# Mutational analysis of a minibinder against ribosomal protein bS18

A phenylalanine, set among aliphatic side chains and bordered by lysines and arginines, marks the site studied here on bacterial small ribosomal subunit protein bS18. The binder is a helical protein of 69 residues. All structures and outcomes are predictions, with no measured affinities behind them.

Target sequence: MAYAQRPKTRKRSFSRRKVCRFCADKDFKLDYKSPKLLGLFITERGKIIPRRITGNCALHQRALTTAVKRARTLALIPFTATHA

Starting binder: SRERREIRELMRFARRIMRRYPSRLSPELRRLLASILPNLRVAEEQGGFSAEDRRDAREMLRRIEAFVQ

Folding the sequences together gives this model.
């Protein structure tokens, strides 16, 4: 028989909830015409940084992907450096 | 462990950017850095960041620092 485990401190089942910056900050827009800001979310190899690192919600992660693709098409951001 | 050591280094890096460039960090970038710290703390405690994830996070922080310099 397992003992009932005492709840660890009365935190509210705390996991520091990841907060999507784009949901919380309406001025922080994913705009393909802002390549310097979009570039913060892209690795040197051109990989878009995954949600577990950025904290973006699925909606805004898709918006980031779309904005990056548009910026690449318009030559505002370099394409991925491929090694093929 | 190496994984936890690297994550702690990333956390120090993020905090350093916030301290060293307070006038150059837009509110948006400050909030971005503030959201990265909890993600790193979870990874330090529970794992879940692969070596690739740690590399990607390091590169993101380097780009943010260059952006605000």
């Amino acid at each position: 028989m397992a003992y009932a485990q005492r709840p660890k401190t009365r935190k509210r089942s705390f996991s520091r909830r990841k907060v999507c910056r784009f949901c919380a900050d309406k001025d922080f827009k994913l705009d393909y015409k802002s390549p310097k800001l979009l570039g913060l979310f892209i690795t040197e190899r051109g990989k878009i940084i995954p949600r577990r690192i950025t904290g973006n919600c699925a909606l805004h992660q898709r918006a980031l992907t779309t904005a990056v693709k548009r910026a690449r098409t318009l030559a505002l951001i370099p394409f991925t450096a491929t090694h093929a | 462990s190496r994984e936890r050591r690297e994550i702690r280094e990333l956390m120090r890096f993020a905090r350093r950017i916030m301290r060293r460039y307070p006038s150059r960090l837009s509110p948006e970038l400050r909030r971005l850095l503030a959201s990265i710290l909890p993600n790193l703390r979870v990874a330090e405690e529970q794992g879940g960041f692969s070596a690739e994830d740690r590399r990607d996070a390091r590169e993101m922080l380097r780009r943010i620092e260059a952006f605000v310099q």

At the start, binder L32 in helix 2 and M60 in helix 3 rest against that phenylalanine, target F41. The acidic binder residues E52, D53 and D56 form salt bridges with target K47 or R52.

## R55L, D56N and E59Q

Together, R55L, D56N and E59Q in helix 3 are expected to reduce affinity. They remove like charges near target R45 and E44, but also the carboxylate that pairs binder D56 with target K47. That loss may outweigh the relief, although the mutant cannot be placed reliably enough to tell.

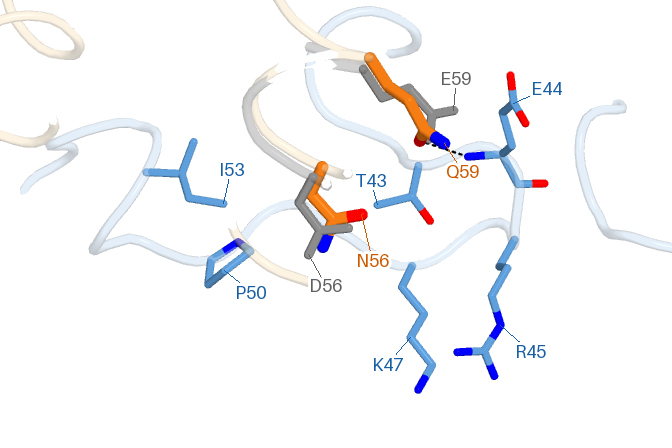
D56N and E59Q near target T43, E44 and K47, with old side chains in gray, new ones in orange and target residues in blue. Here and below, any dashes link polar atoms that lie close in one sampled model; the text counts only contacts that most of the models share.

## R31G, V42E and M60F

The combination of R31G, V42E and M60F is computed to be favorable and becomes the running best. Binder M60 touches target F41 and I49, whereas the phenylalanine also reaches L40, I53 and T54, suggesting a better fit to this largely nonpolar patch. In helix 2, G31 gives up a salt bridge to target D25, and position 42 makes no lasting contact before or after. The three contributions are not separated.

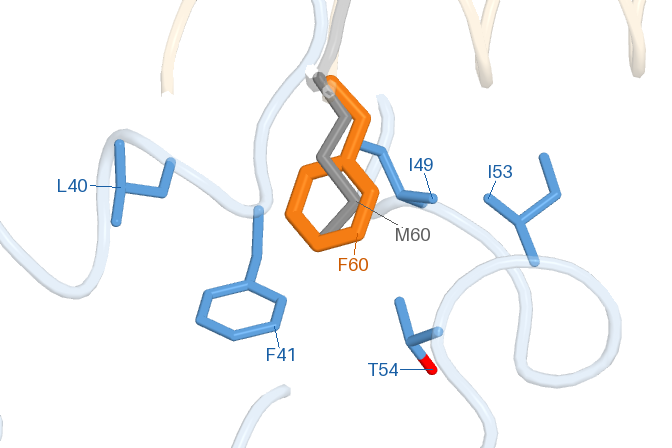
M60F with target L40, F41, I49, I53 and T54.

## E52D, E59L and F60A

A large reduction in affinity is expected from E52D, E59L and F60A, all in helix 3. Alanine removes the ring covering the patch around target F41, leucine cannot keep the side-chain hydrogen bond to the backbone of target E44, and aspartate shortens the acid paired with target R45 and K47. Any of these could matter, and no dependable bound structure emerges.

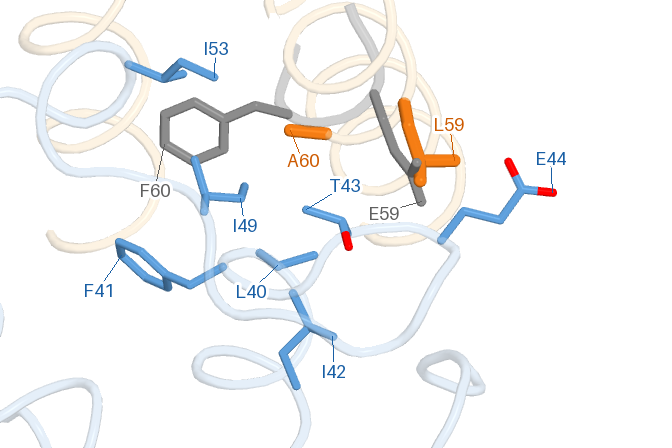
F60A and E59L with target F41, T43, E44 and I49.

## R63N

The single mutation R63N in helix 3 is expected to enhance affinity and is carried forward. Arginine lies against target L40 and hydrogen-bonds to the backbone of I42. Asparagine keeps both contacts and adds hydrogen bonds to the target backbone at G39 and L40. Its short amide, both donor and acceptor, appears well matched to this stretch of main chain.

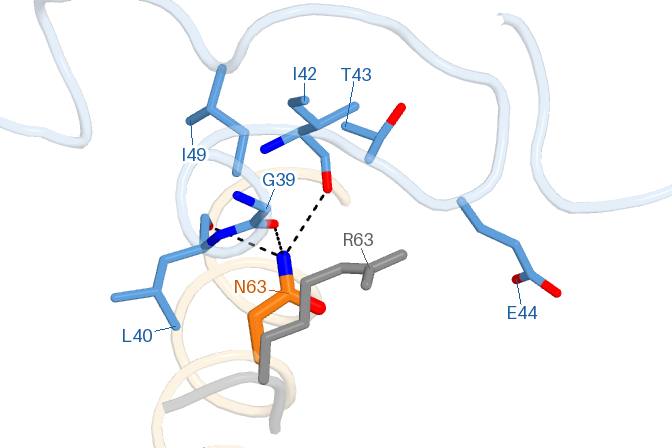
R63N beside target G39, L40 and I42.

## L32E and A57L

Pairing L32E with A57L is computed to be strongly unfavorable. In the running best, L32 contacts target R21 and F41, while A57 in helix 3 sits against target I53. The mutant's placement is uncertain, so a charge beside the aromatic ring and crowding at I53 are only plausible explanations.

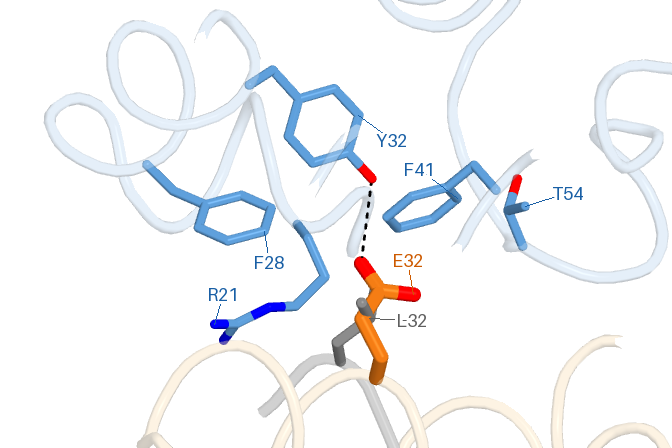
L32E near target R21, F41 and T54.

## E28L, L32K and A57V

The mutant carrying E28L, L32K and A57V is expected to reduce affinity sharply. Binder L28 in helix 2 gains contact with target R21 and F22, and V57 stays on target I53. Binder K32, however, leaves target R21 and F41 to hydrogen-bond with T54 and N56, while binder N39 and F49 lose their hold on target I53. The new contacts apparently fail to repay these losses.

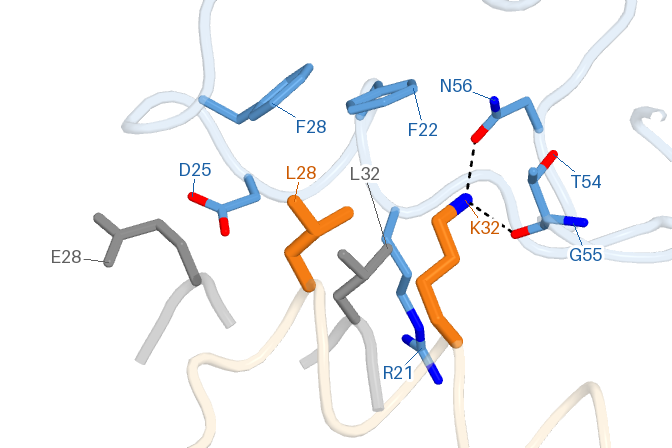
L32K and E28L with target R21, F22, F28, T54 and N56.

## N39Q

Predicted affinity is essentially unchanged by N39Q in helix 2, and the running best stands. The longer amide trades a hydrogen bond to the backbone of target I53 for contact with target R52 and G55. Binder I36 meanwhile replaces A57 against I53, so gains and losses seem to cancel.

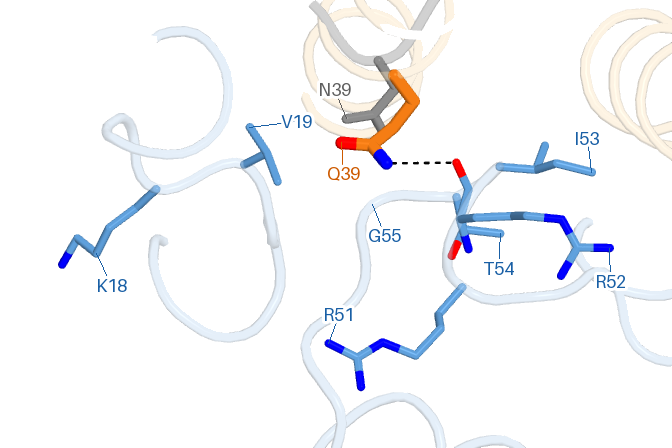
N39Q beside target R52, I53 and G55.

## E28F

On its own, E28F is computed to be favorable, and it joins the running best. The glutamate touches target F28 but lies close to the like charge of target D25. Phenylalanine removes that charge and nestles among target R21, F22, D25, F28 and L37. Both reduced repulsion and wider nonpolar contact probably contribute.

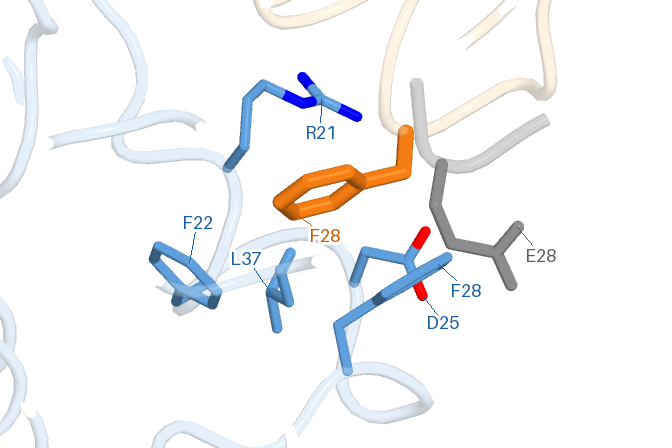
E28F among target R21, F22, D25, F28 and L37.

## G31Y and F67Y

Introducing G31Y and F67Y is expected to reduce affinity. Binder Y31 presses on target R21, which glycine only grazes, and Y67 in helix 3 keeps the existing contacts with target K36 and L40. Elsewhere, binder F28, S35 and D56 lose contacts with target D25, V19 and I53, respectively, hinting that added bulk shifts the binder.

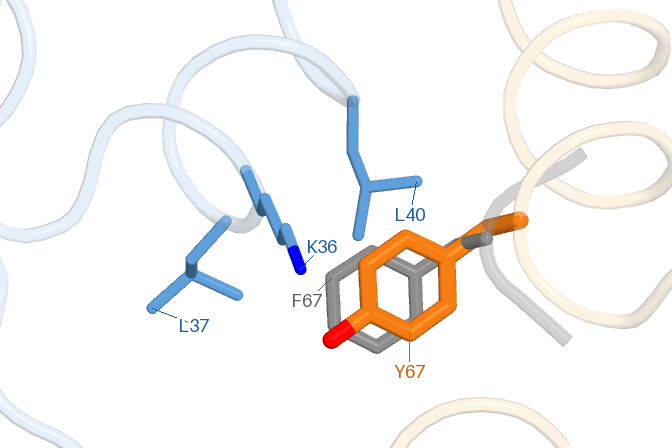
F67Y with target K36, L37 and L40.

## L32Y and S35D

Enhanced affinity is expected for L32Y with S35D, and both helix 2 mutations are retained. Tyrosine preserves the leucine's contacts with target R21 and F41, reaches T54 and hydrogen-bonds to N56. Aspartate exchanges the serine's hydrogen bond to the backbone of target V19 for a salt bridge with target R21. Binder L29 also meets target L40, while binder N39 loses a hydrogen bond to the backbone of target R52. The pair seems to add polar partners without uncovering F41.

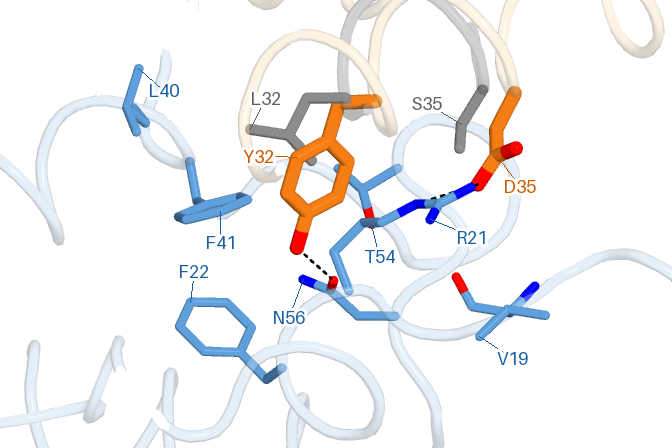
L32Y and S35D with target V19, R21, F41, T54 and N56.

## Y32Q, E52K and F60M

The triple mutant Y32Q, E52K and F60M is computed to be highly unfavorable. Glutamine retains only target R21, methionine falls short of target L40, and lysine abolishes a salt bridge with target K47. Binder D56 loses its own bridge to K47, and binder L29 parts from L40. Reduced packing and poorer charge matching are both likely causes.

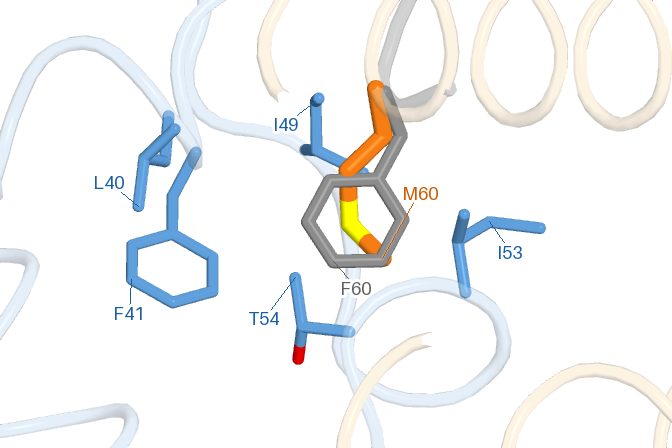
F60M with target L40, F41, I49, I53 and T54.

## L29R and I64L

Combined, L29R and I64L are expected to reduce affinity. The two positions swap roles at target L40: arginine in helix 2 nearly loses the contact that L29 makes, while leucine in helix 3 firms up a marginal one. Adding positive charge near a nonpolar residue on a basic target may be the greater effect.

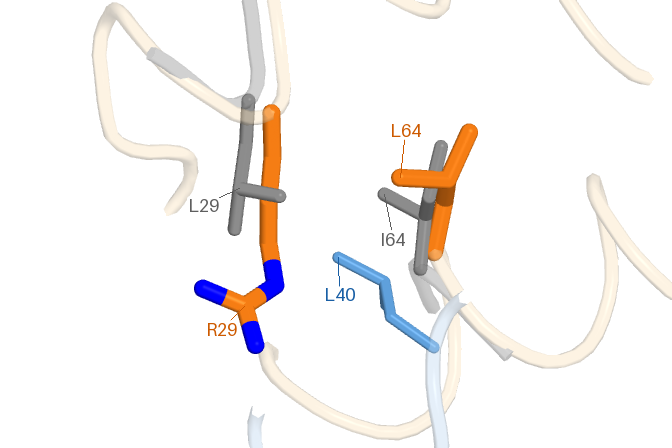
L29R and I64L near target L40.

## F67Y

Tested alone, F67Y is computed to be about neutral and is not adopted. Either ring lies against target K36 and L40, and the hydroxyl finds no new partner. This points to G31Y as the liability in the earlier pair, although the running best has changed since then.

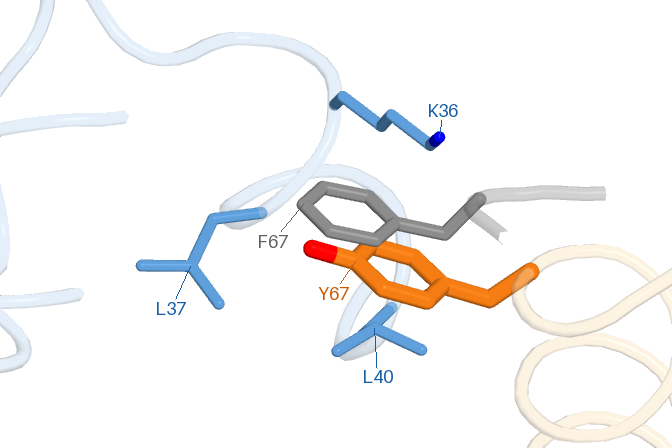
F67Y beside target K36, L37 and L40.

## F28Y

Binder F28Y is computed to be unfavorable. Phenylalanine contacts target R21, F22, D25, F28 and L37, of which tyrosine keeps only target F28. The hydroxyl presumably does not fit, or is costly to bury, and displaces the ring.

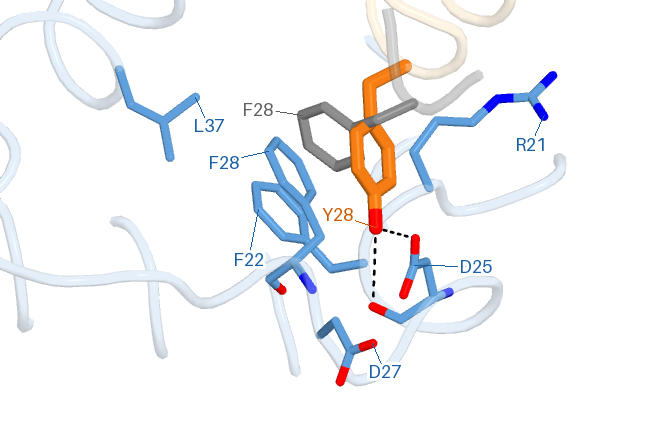
Binder F28Y with target R21, F22, D25, F28 and L37.

## N39Q and D56Y

The double mutant N39Q and D56Y is expected to enhance affinity and becomes the running best. Binder D56 contacts target K47 and P50, whereas tyrosine spreads over T43, I49, P50 and I53. The salt bridges from binder D56 and E52 to K47 both disappear. Binder Q39 hydrogen-bonds to target K18 and the backbone of R52, which asparagine only brushes, and binder G31 and D35 gain hydrogen bonds to target R21 and V19, respectively. The earlier neutral result for N39Q suggests that the tyrosine matters, but the glutamine makes different contacts here and may share the credit.

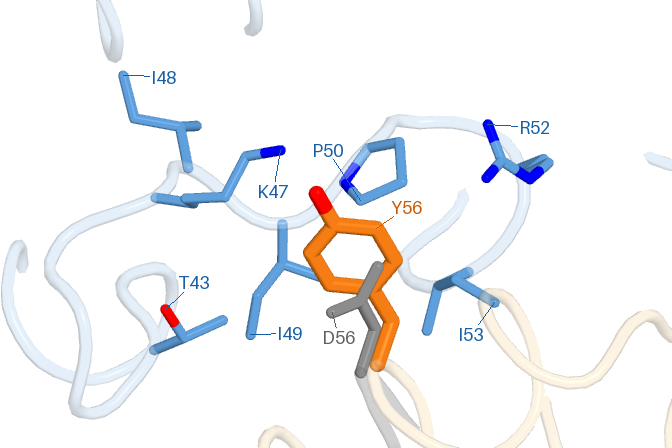
D56Y with target T43, K47, I49, P50 and I53.

## G31Y, D35Y and E52L

Affinity is expected to fall steeply with G31Y, D35Y and E52L. Binder Y31 contacts target R21 and V19 but lacks the glycine's backbone hydrogen bond to R21. Binder Y35 turns toward target T54 and G55, abandoning K18, V19 and the R21 salt bridge, and binder L52 forfeits a bridge to target R52. Binder Q39 also loses its contacts. Extra packing on target L40 seems unable to replace this polar network.

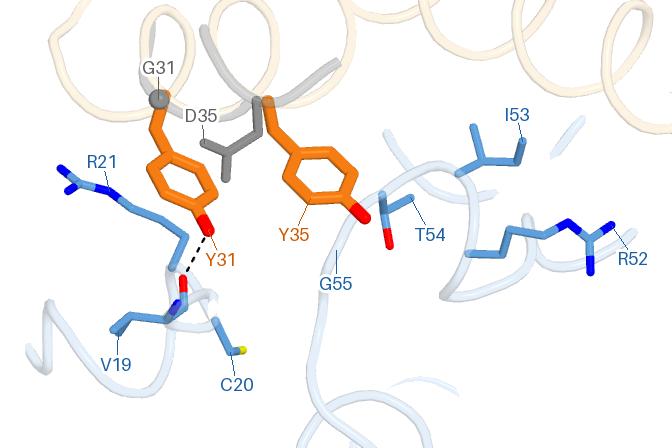
D35Y and G31Y with target V19, R21, T54 and G55.

## The final design

The best design overall carries E28F, R31G, L32Y, S35D, N39Q, V42E, D56Y, M60F and R63N. It is computed to be far more favorable than the starting binder, and its interface is predicted with confidence.

Final binder: SRERREIRELMRFARRIMRRYPSRLSPFLRGYLADILPQLREAEEQGGFSAEDRRYAREFLRNIEAFVQ

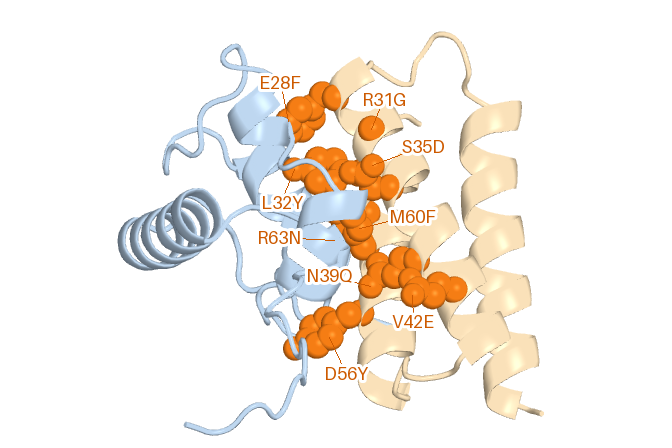
The final complex, with the target in pale blue, the binder in pale orange and side chains that differ from the start as orange spheres.

## What the target wants from a binder

The predictions favor aromatic side chains over the target's nonpolar surface. Binder F60 and Y32 cover target F41, binder Y56 lies across target I49, P50 and I53, and binder F28 fits against target F22, F28 and L37. The value of a hydroxyl depends on its surroundings: it finds a partner at binder position 32, makes little difference at 67 and is unfavorable at 28.

Around this core, the favored designs use amides at binder positions 63 and 39 to engage the target backbone. Acids meet the basic rim, with binder D35 facing target R21, binder E42 facing target R17, and binder E52 and D53 facing target R52.

The predictions disfavor mutants that shrink binder position 60, put a charge or glutamine at 32, place arginine at 29 or tyrosine at 31, or strip the acids from 35 and 52. These warnings all come from combined mutations, so they are less certain than the isolated preferences for phenylalanine at 28 and asparagine at 63.